# Reading a minibinder interface on RsfS

The starting design is a helical minibinder of 77 residues, modelled against the bacterial ribosomal silencing factor RsfS.

Target: MTDIKQPAKKQFKNSYSDDSPNSQEMVEVITEALLSRKGKEITVLDVSKLTTLTDYFVVCHGNSDVQVKALSDAVEEDIREKMGERAWKKEGLQGRSWVILDFVNIVVHVMSKEKRDFYGLERMWNDAEVTYIKDEDEE

Starting design: QSPEDAKARIRDMVDNPQNYSPDVQRVIAKHRAAGKPEPAIVVETPLAFLREISDQFPGVTVEQHFDLIMEVLKERQ

Structure prediction before any mutation:
């Protein structure tokens, strides 16, 4: 039950820090998890040139509190299974209208449509490099 | 633990950032240098503040924190 990682086991999941390719892989796992639960308007904002707080914001909405939970759970599950990482901090899990999963270099916002429209976070990062993740099954 | 207690802490973070983490100090310095909130600073500030205090106010939602932070920043313009 210790958090110390034995050297022989290659410091189990302590590669969270300064590995830039790891962040890109995490963004891909995150966006695929959101797609798997029909996340809406999945948007990646590269803010690494704009702030030191994080490198990426990933914004997505669901159409119900059940879907917001499913989206956030899928992200946590897939990141843990495929990359062995976990959120450093999680917010909003009880209310489920706005969930934040903080992976330090990536901050994921899963919101209800209503909250997303009202707060308009991506409009506030006008200078960010934006990638829209297309769901080919969407109408 | 209440939204009023959280707002009081947010006021202190804005007024006395030297008592808080380097991230809080940095975002408040950006606000002061800009003269008015730039969009990036507006979104950056709630993240820094949430990281600093959210564990101390578990009954306050993300929305409430965000609203309180924006309210305090407007008061200080």
């Amino acid at each position: 039950m210790t958090d110390i990682k034995q050297p022989a086991k290659k410091q189990f999941k302590n590669s969270y820090s300064d590995d830039s390719p790891n962040s890109q892989e995490m963004v891909e796992v995150i966006t695929e998890a959101l797609l798997s639960r029909k996340g809406k308007e999945i948007t990646v904002l590269d803010v690494s040139k704009l702030t030191t707080l994080t490198d990426y914001f990933v914004v997505c909405h669901g159409n119900s509190d059940v879907q917001v939970k499913a989206l956030s759970d899928a992200v946590e599950e897939d990141i843990r299974e495929k990359m062995g990482e976990r959120a450093w901090k999680k917010e909003g899990l009880q209310g489920r209208s706005w969930v934040i999963l903080d992976f330090v270099n990536i901050v994921v916002h899963v919101m209800s449509k209503e909250k997303r429209d009202f707060y308009g976070l991506e409009r506030m990062w006008n200078d960010a490099e934006v990638t829209y993740i297309k769901d080919e099954d969407e109408e | 633990q209440s939204p009023e207690d959280a707002k009081a802490r947010i006021r202190d973070m804005v007024d006395n950032p030297q008592n808080y983490s380097p991230d809080v100090q940095r975002v408040i310095a950006k606000h002061r240098a800009a003269g008015k909130p730039e969009p990036a600073i507006v979104v950056e500030t709630p993240l820094a503040f949430l990281r600093e205090i959210s564990d101390q106010f578990p009954g306050v939602t993300v929305e409430q924190h965000f609203d309180l932070i924006m309210e305090v920043l407007k008061e200080r313009q």

Binder helix 3 runs from the target's M124 and W125, past loop residue L53, to strand residues K89 and E91. Helix 4 lies against the target's W98 and Y119, while helix 2 touches its T52 and L53.

All structures and effects here are computed rather than measured, and real binding may differ. Each variant mutates the reference, meaning the best design so far, and is compared with it.

## 1. R51Q

Problem: What happens when this helix 3 arginine becomes glutamine?

Solution: Predicted affinity decreases sharply. R51 forms a salt bridge with target D102, packs against W88 and hydrogen-bonds to the backbone of L53 and V104. Glutamine is shorter and neutral, so it probably cannot maintain this network. The model finds no reliable placement for the variant.

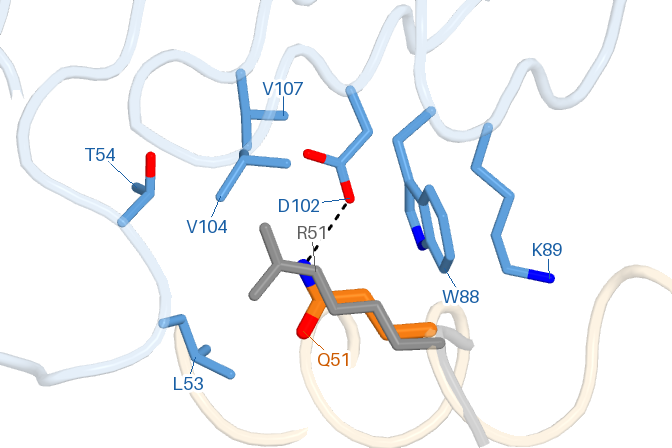
R51Q near target L53, W88, D102 and V104, with the old side chain gray, the new one orange and target residues blue. The close-ups each come from a single predicted structure, whose polar contacts are dashed; the text goes by what most predictions agree on, which may be fewer bonds.

## 2. P39Y + S54Y

Problem: How does helix 3 respond to two tyrosines?

Solution: The modelled interaction gets much weaker. In the reference, P39 rests on target M124, and S54 hydrogen-bonds to target K89 and E91. A large ring could crowd either site, but the docking becomes too uncertain to say which.

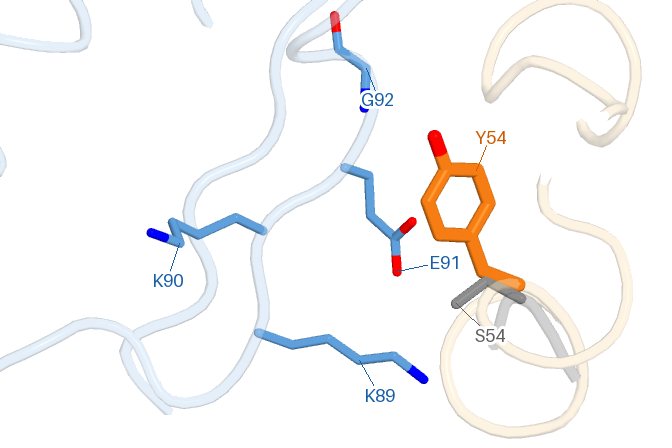
S54Y overlaid on the reference pose, beside target K89 and E91.

## 3. E63L

Problem: What does leucine do in place of this helix 4 glutamate?

Solution: It is predicted to be highly damaging, leaving no convincing pose. E63 hydrogen-bonds to target S97 and lies against W98, K115 and Y119. Leucine offers packing, but probably misses the hydrogen bond and the attraction to the nearby lysine.

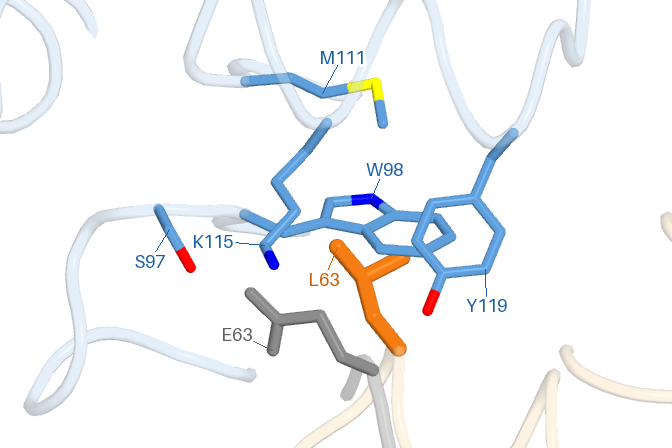
E63L overlaid on the reference pose, among target S97, W98, K115 and Y119.

## 4. L50M + D55P

Problem: What follows from methionine and proline in helix 3?

Solution: Predicted affinity decreases steeply, and the binding mode is unresolved. Binder L50 only grazes target K89, E91 and I100, while D55 forms a salt bridge with K89. Proline removes that charge and can disrupt a helix, making it the likelier cause, though it is not tested alone.

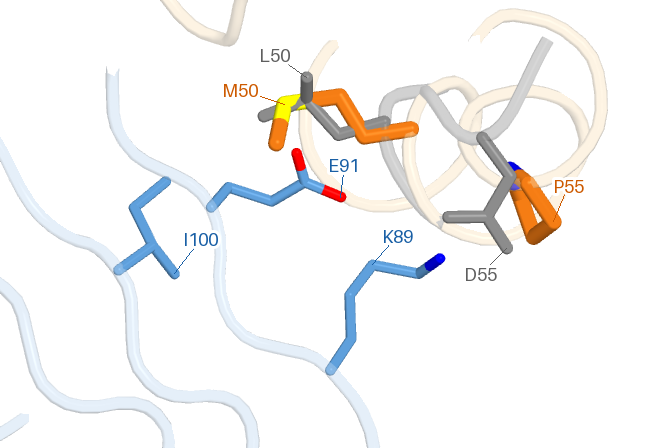
L50M + D55P with target K89, E91 and I100.

## 5. V43H

Problem: How does histidine compare with valine at this helix 3 position?

Solution: The swap is predicted to be tolerated, with essentially no change. V43 packs against target M124 and W125, and histidine keeps only M124. Its ring may cover enough surface to compensate. The reference keeps valine.

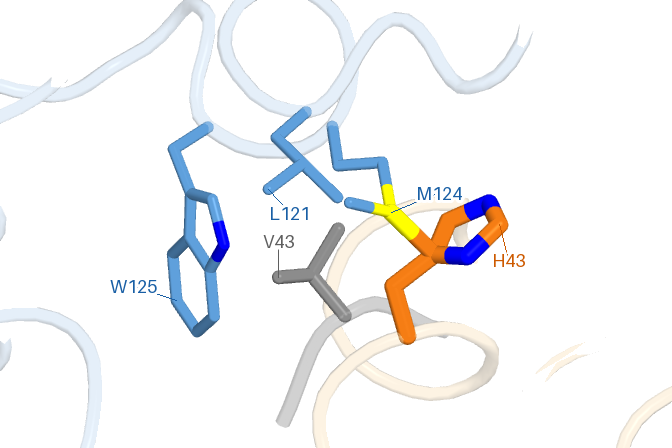
V43H beside target L121, M124 and W125.

## 6. P39V + V62M

Problem: What comes of hydrophobic swaps in helices 3 and 4?

Solution: The modelled interaction gets weaker. V39 still touches target M124, and M62 keeps target E91 and I100 but loses W98. Binder V43 gains target F57 and L121, yet A40 leaves target W125, and hydrogen bonds from R51 to target K89 and S54 to target E91 disappear. The pair may unsettle the fit along helix 3.

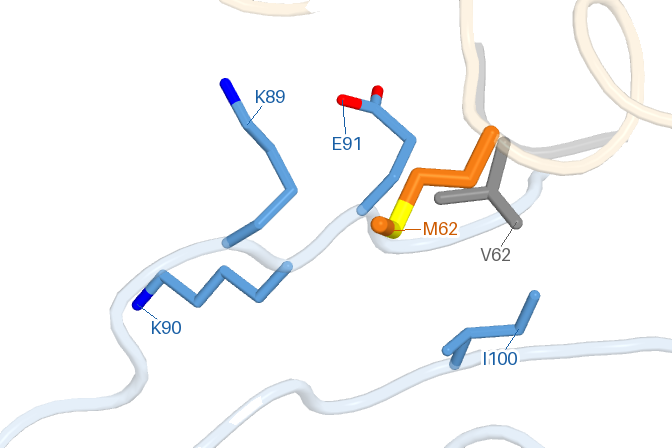
V62M near target E91 and I100, with the old binder overlaid on the new pose.

## 7. P39V + R51N

Problem: What if P39V is paired with asparagine further along helix 3?

Solution: This combination is predicted to be severely damaging, and no dependable pose emerges. V39 retained target M124 in variant 6, so suspicion falls on N51, which lacks arginine's reach and its charge for target D102.

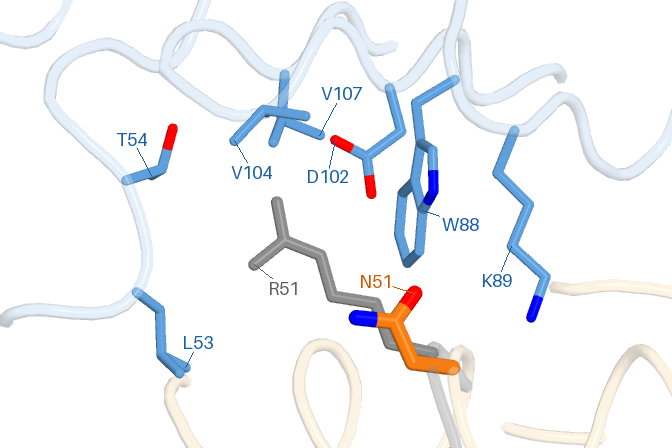
R51N overlaid on the reference pose, near target L53, W88, D102 and V104.

## 8. P39M + R51Q

Problem: How does R51Q fare alongside a methionine in the same helix?

Solution: Predicted affinity decreases greatly. Methionine might pack on target M124 as proline does, but the complex is too uncertain to tell. R51Q alone already produces a loss of this kind.

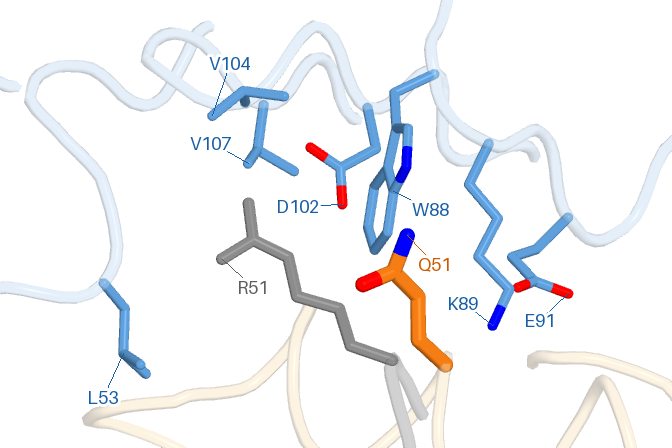
R51Q overlaid on the reference pose, with target W88, D102 and V104.

## 9. E44L + D55T

Problem: What is the effect of neutralizing two acids on helix 3?

Solution: The modelled interaction gets far weaker, with no settled docking. E44 hydrogen-bonds to target T51 and packs on L53 and W125. Leucine cannot make that bond, and T55 cannot form a salt bridge with target K89. Either loss could contribute.

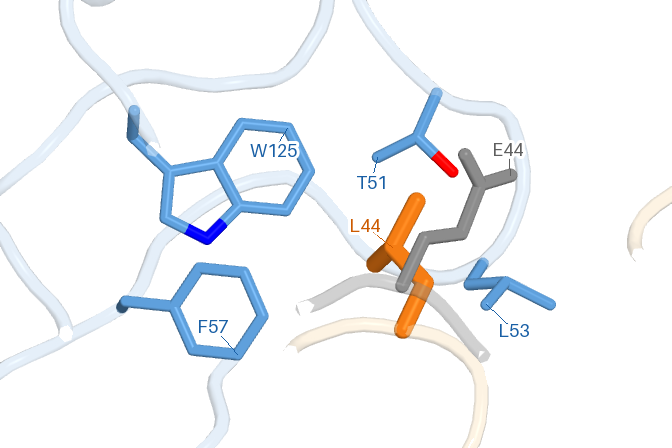
E44L overlaid on the reference pose, near target T51, L53 and W125.

## 10. E44I + F66I

Problem: What does one isoleucine each in helices 3 and 4 do?

Solution: Predicted affinity decreases. I44 keeps target W125 and gains F57 but gives up T51 and L53, while I66 keeps target W98 and Y119 but loses L121. The binder shifts: D23 bonds to target T51 and K30 to the target's M124 backbone, as P39 and V43 leave M124 and A40 leaves W125. The new bonds apparently do not repay these losses.

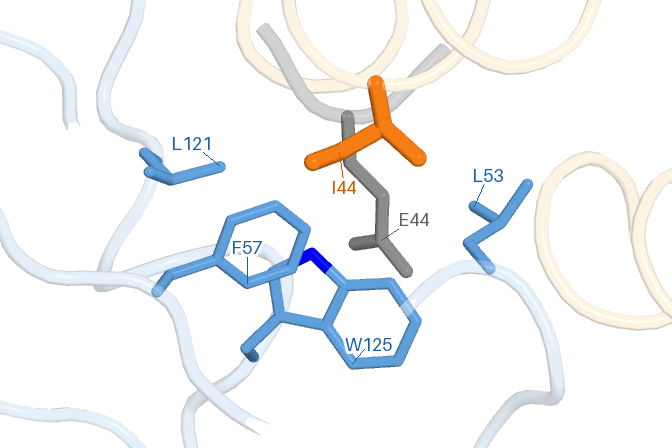
E44I near target L53, F57 and W125, with the old binder overlaid on the new pose.

## 11. K30M

Problem: What changes when a helix 2 lysine becomes methionine?

Solution: The mutation is predicted to be damaging. K30 merely brushes target L50, and methionine makes no lasting contact. Over on helix 4, F66 loses packing with target L121, and D67 with target Y119. The local contacts do not explain this effect.

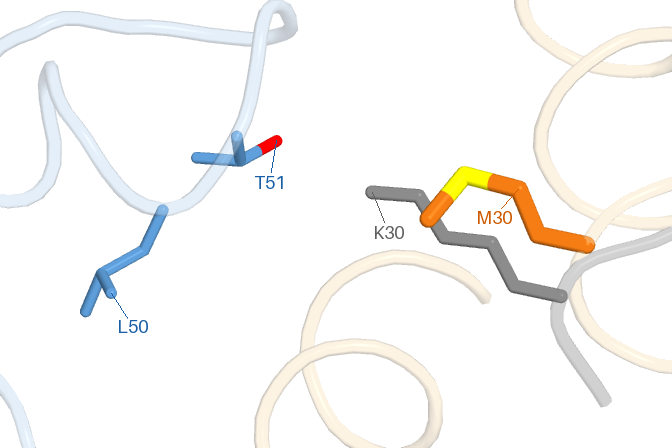
K30M beside target L50 and T51.

## 12. R51H + E63R

Problem: How do histidine in helix 3 and arginine in helix 4 work together?

Solution: The modelled interaction gets drastically weaker, and the binder has no clear placement. Histidine is short and mostly neutral, an unlikely substitute opposite target D102. R63 would bring positive charge near target K115. Their separate costs are unknown.

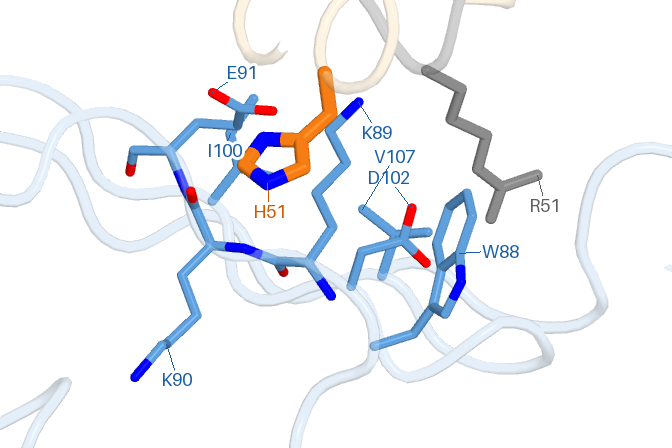
R51H overlaid on the reference pose, near target W88, K89 and D102.

## 13. E63I

Problem: What about a beta-branched side chain at this helix 4 position?

Solution: Predicted affinity decreases by a wide margin, without a trustworthy pose. Like leucine, isoleucine offers no polar tip for target S97 and no charge to complement K115.

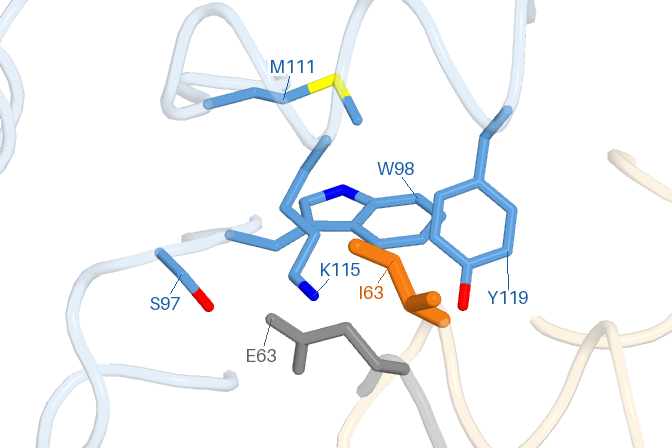
E63I overlaid on the reference pose, among target S97, W98 and K115.

## 14. E63W

Problem: And what about a large aromatic ring there?

Solution: Tryptophan is predicted to be very damaging, and the docking is unresolved. Target W98 and Y119 might seem inviting partners, but the site appears to prefer a slender acid to extra hydrophobic surface.

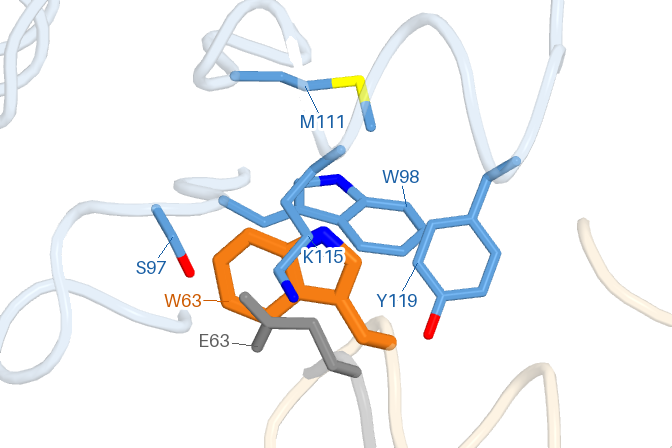
E63W overlaid on the reference pose, near target S97, W98 and Y119.

## 15. L50Q + F66L

Problem: What results from glutamine in helix 3 and leucine in helix 4?

Solution: The modelled interaction gets much weaker, with no credible placement. F66 sits against target W98, Y119 and L121, which the smaller leucine may cover poorly. Binder L50 hardly meets the target, but a polar replacement could disturb the binder's own packing. Neither explanation is isolated.

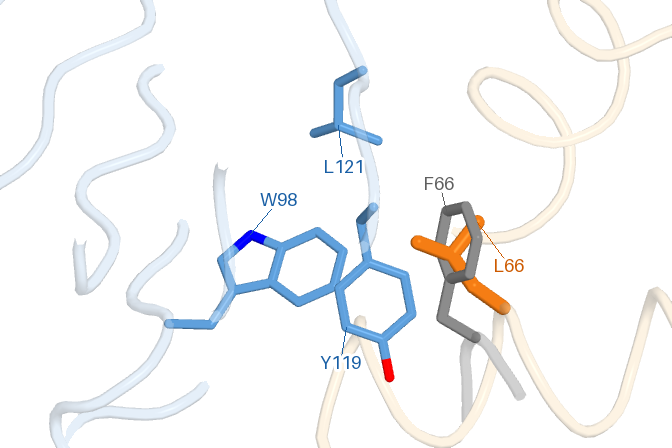
F66L overlaid on the reference pose, against target W98, Y119 and L121.

## 16. T45I + L50M

Problem: How does helix 3 take isoleucine and methionine together?

Solution: Predicted affinity increases greatly, and this variant becomes the reference. M50 packs on target E91, and its backbone hydrogen-bonds to K89. Position 45 has no persistent target contact before or after, though isoleucine might stabilize the binder itself. On helix 2, V27 now meets target L53 and K30 bonds to the backbone of target L50. The credit belongs to the pair, but the result adds to the suspicion of proline in variant 4.

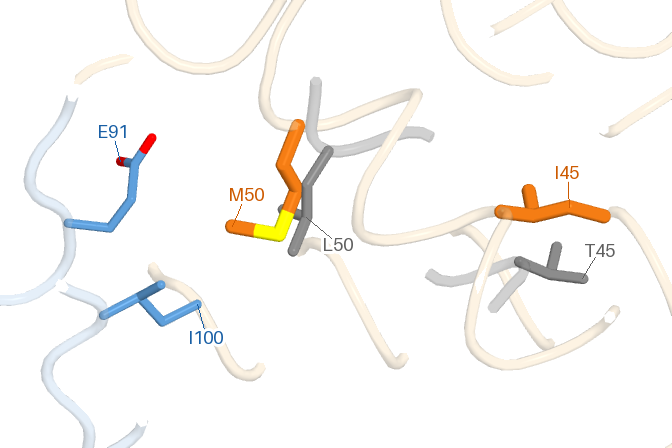
T45I + L50M with target E91 and I100.

## 17. P46F

Problem: What happens when phenylalanine replaces a proline within helix 3?

Solution: The mutation is predicted to be advantageous and joins T45I + L50M in the reference. Proline makes no sustained target contact, whereas F46 packs on target W98 and I100. Binder V43 also gains target F57, and L47 gains target T54. Covering this hydrophobic patch, perhaps with a more regular helix, seems to outweigh the losses: V27 leaves target L53, F66 leaves target L121, and E63 loses a salt bridge to target K115.

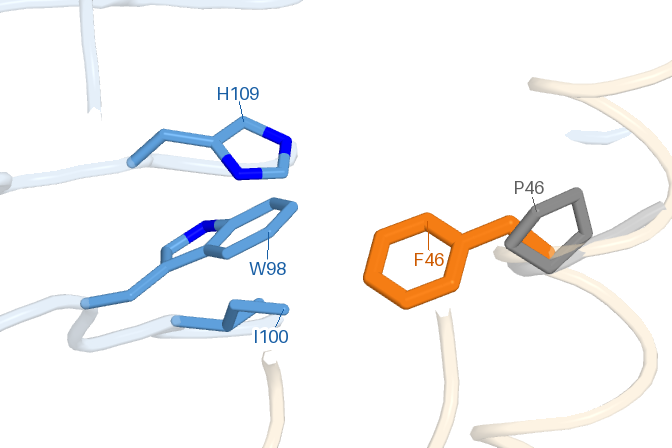
P46F beside target W98, I100 and H109.

## 18. V62G + E63D

Problem: What does shortening two neighbors in helix 4 do?

Solution: The modelled interaction gets far weaker, so the reference stands. G62 loses valine's packing on target W98 and I100. D63 leaves target S97 for a salt bridge with R96 and backbone bonds to Q94 and G95. The binder shifts, with P39 moving from target M124 to F118 and Y119, and K30 releasing target L50. Keeping the charge is not enough in this pair, although glycine may also loosen the helix.

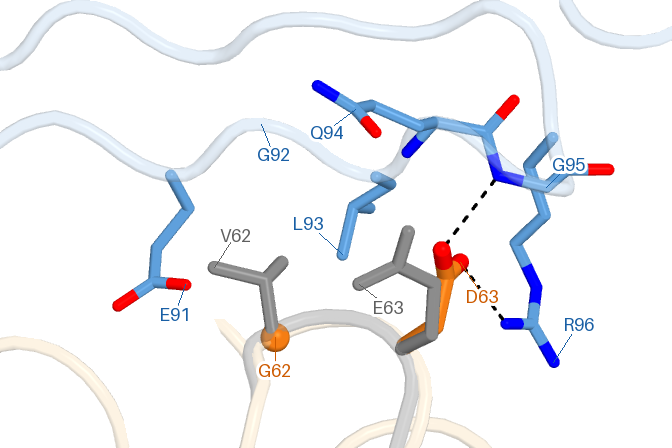
V62G + E63D near target E91, L93 and R96, with the old binder overlaid on the new pose.

## What RsfS wants from a binder

The best design is variant 17, carrying T45I + P46F + L50M. Its interface is confidently modelled, and its predicted affinity is far above that of the start.

Final design: QSPEDAKARIRDMVDNPQNYSPDVQRVIAKHRAAGKPEPAIVVEIFLAFMREISDQFPGVTVEQHFDLIMEVLKERQ

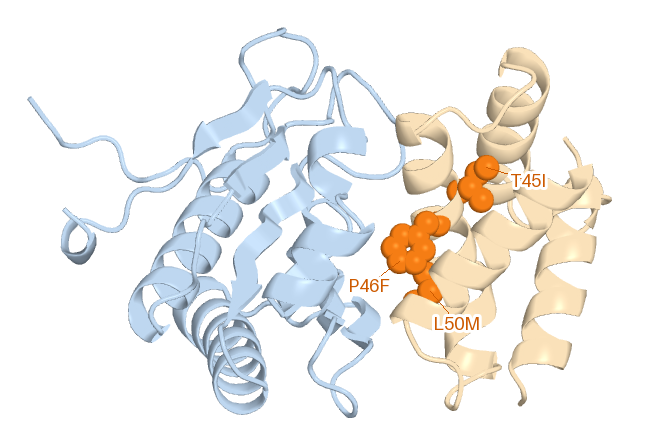
The final complex, with the target pale blue, the binder pale orange and side chains that differ from the start as orange spheres.

The predictions favor two charged anchors on the binder: a long, positive R51 reaching target D102 and the nearby backbone, and an acidic E63 beside target S97 and K115. Every variant that replaces either is predicted to bind much more weakly.

They also favor hydrophobic cover for target W98 and I100, with an aromatic F46 alongside V62, and the I45 and M50 pair. Binder L47 packs on target L53 and F57, while P39 and V43 cover target M124, with histidine tolerated at 43. K30 is preferred to methionine. The evidence for keeping polar E44, S54 and D55, compact V62 and aromatic F66 is less direct, since each changes only in a pair.

The predictions argue against shortening or neutralizing the anchors, or trading their polar bonds for hydrophobic bulk. More tentatively, they discourage proline at 55, glycine at 62 and tyrosines at 39 and 54 together.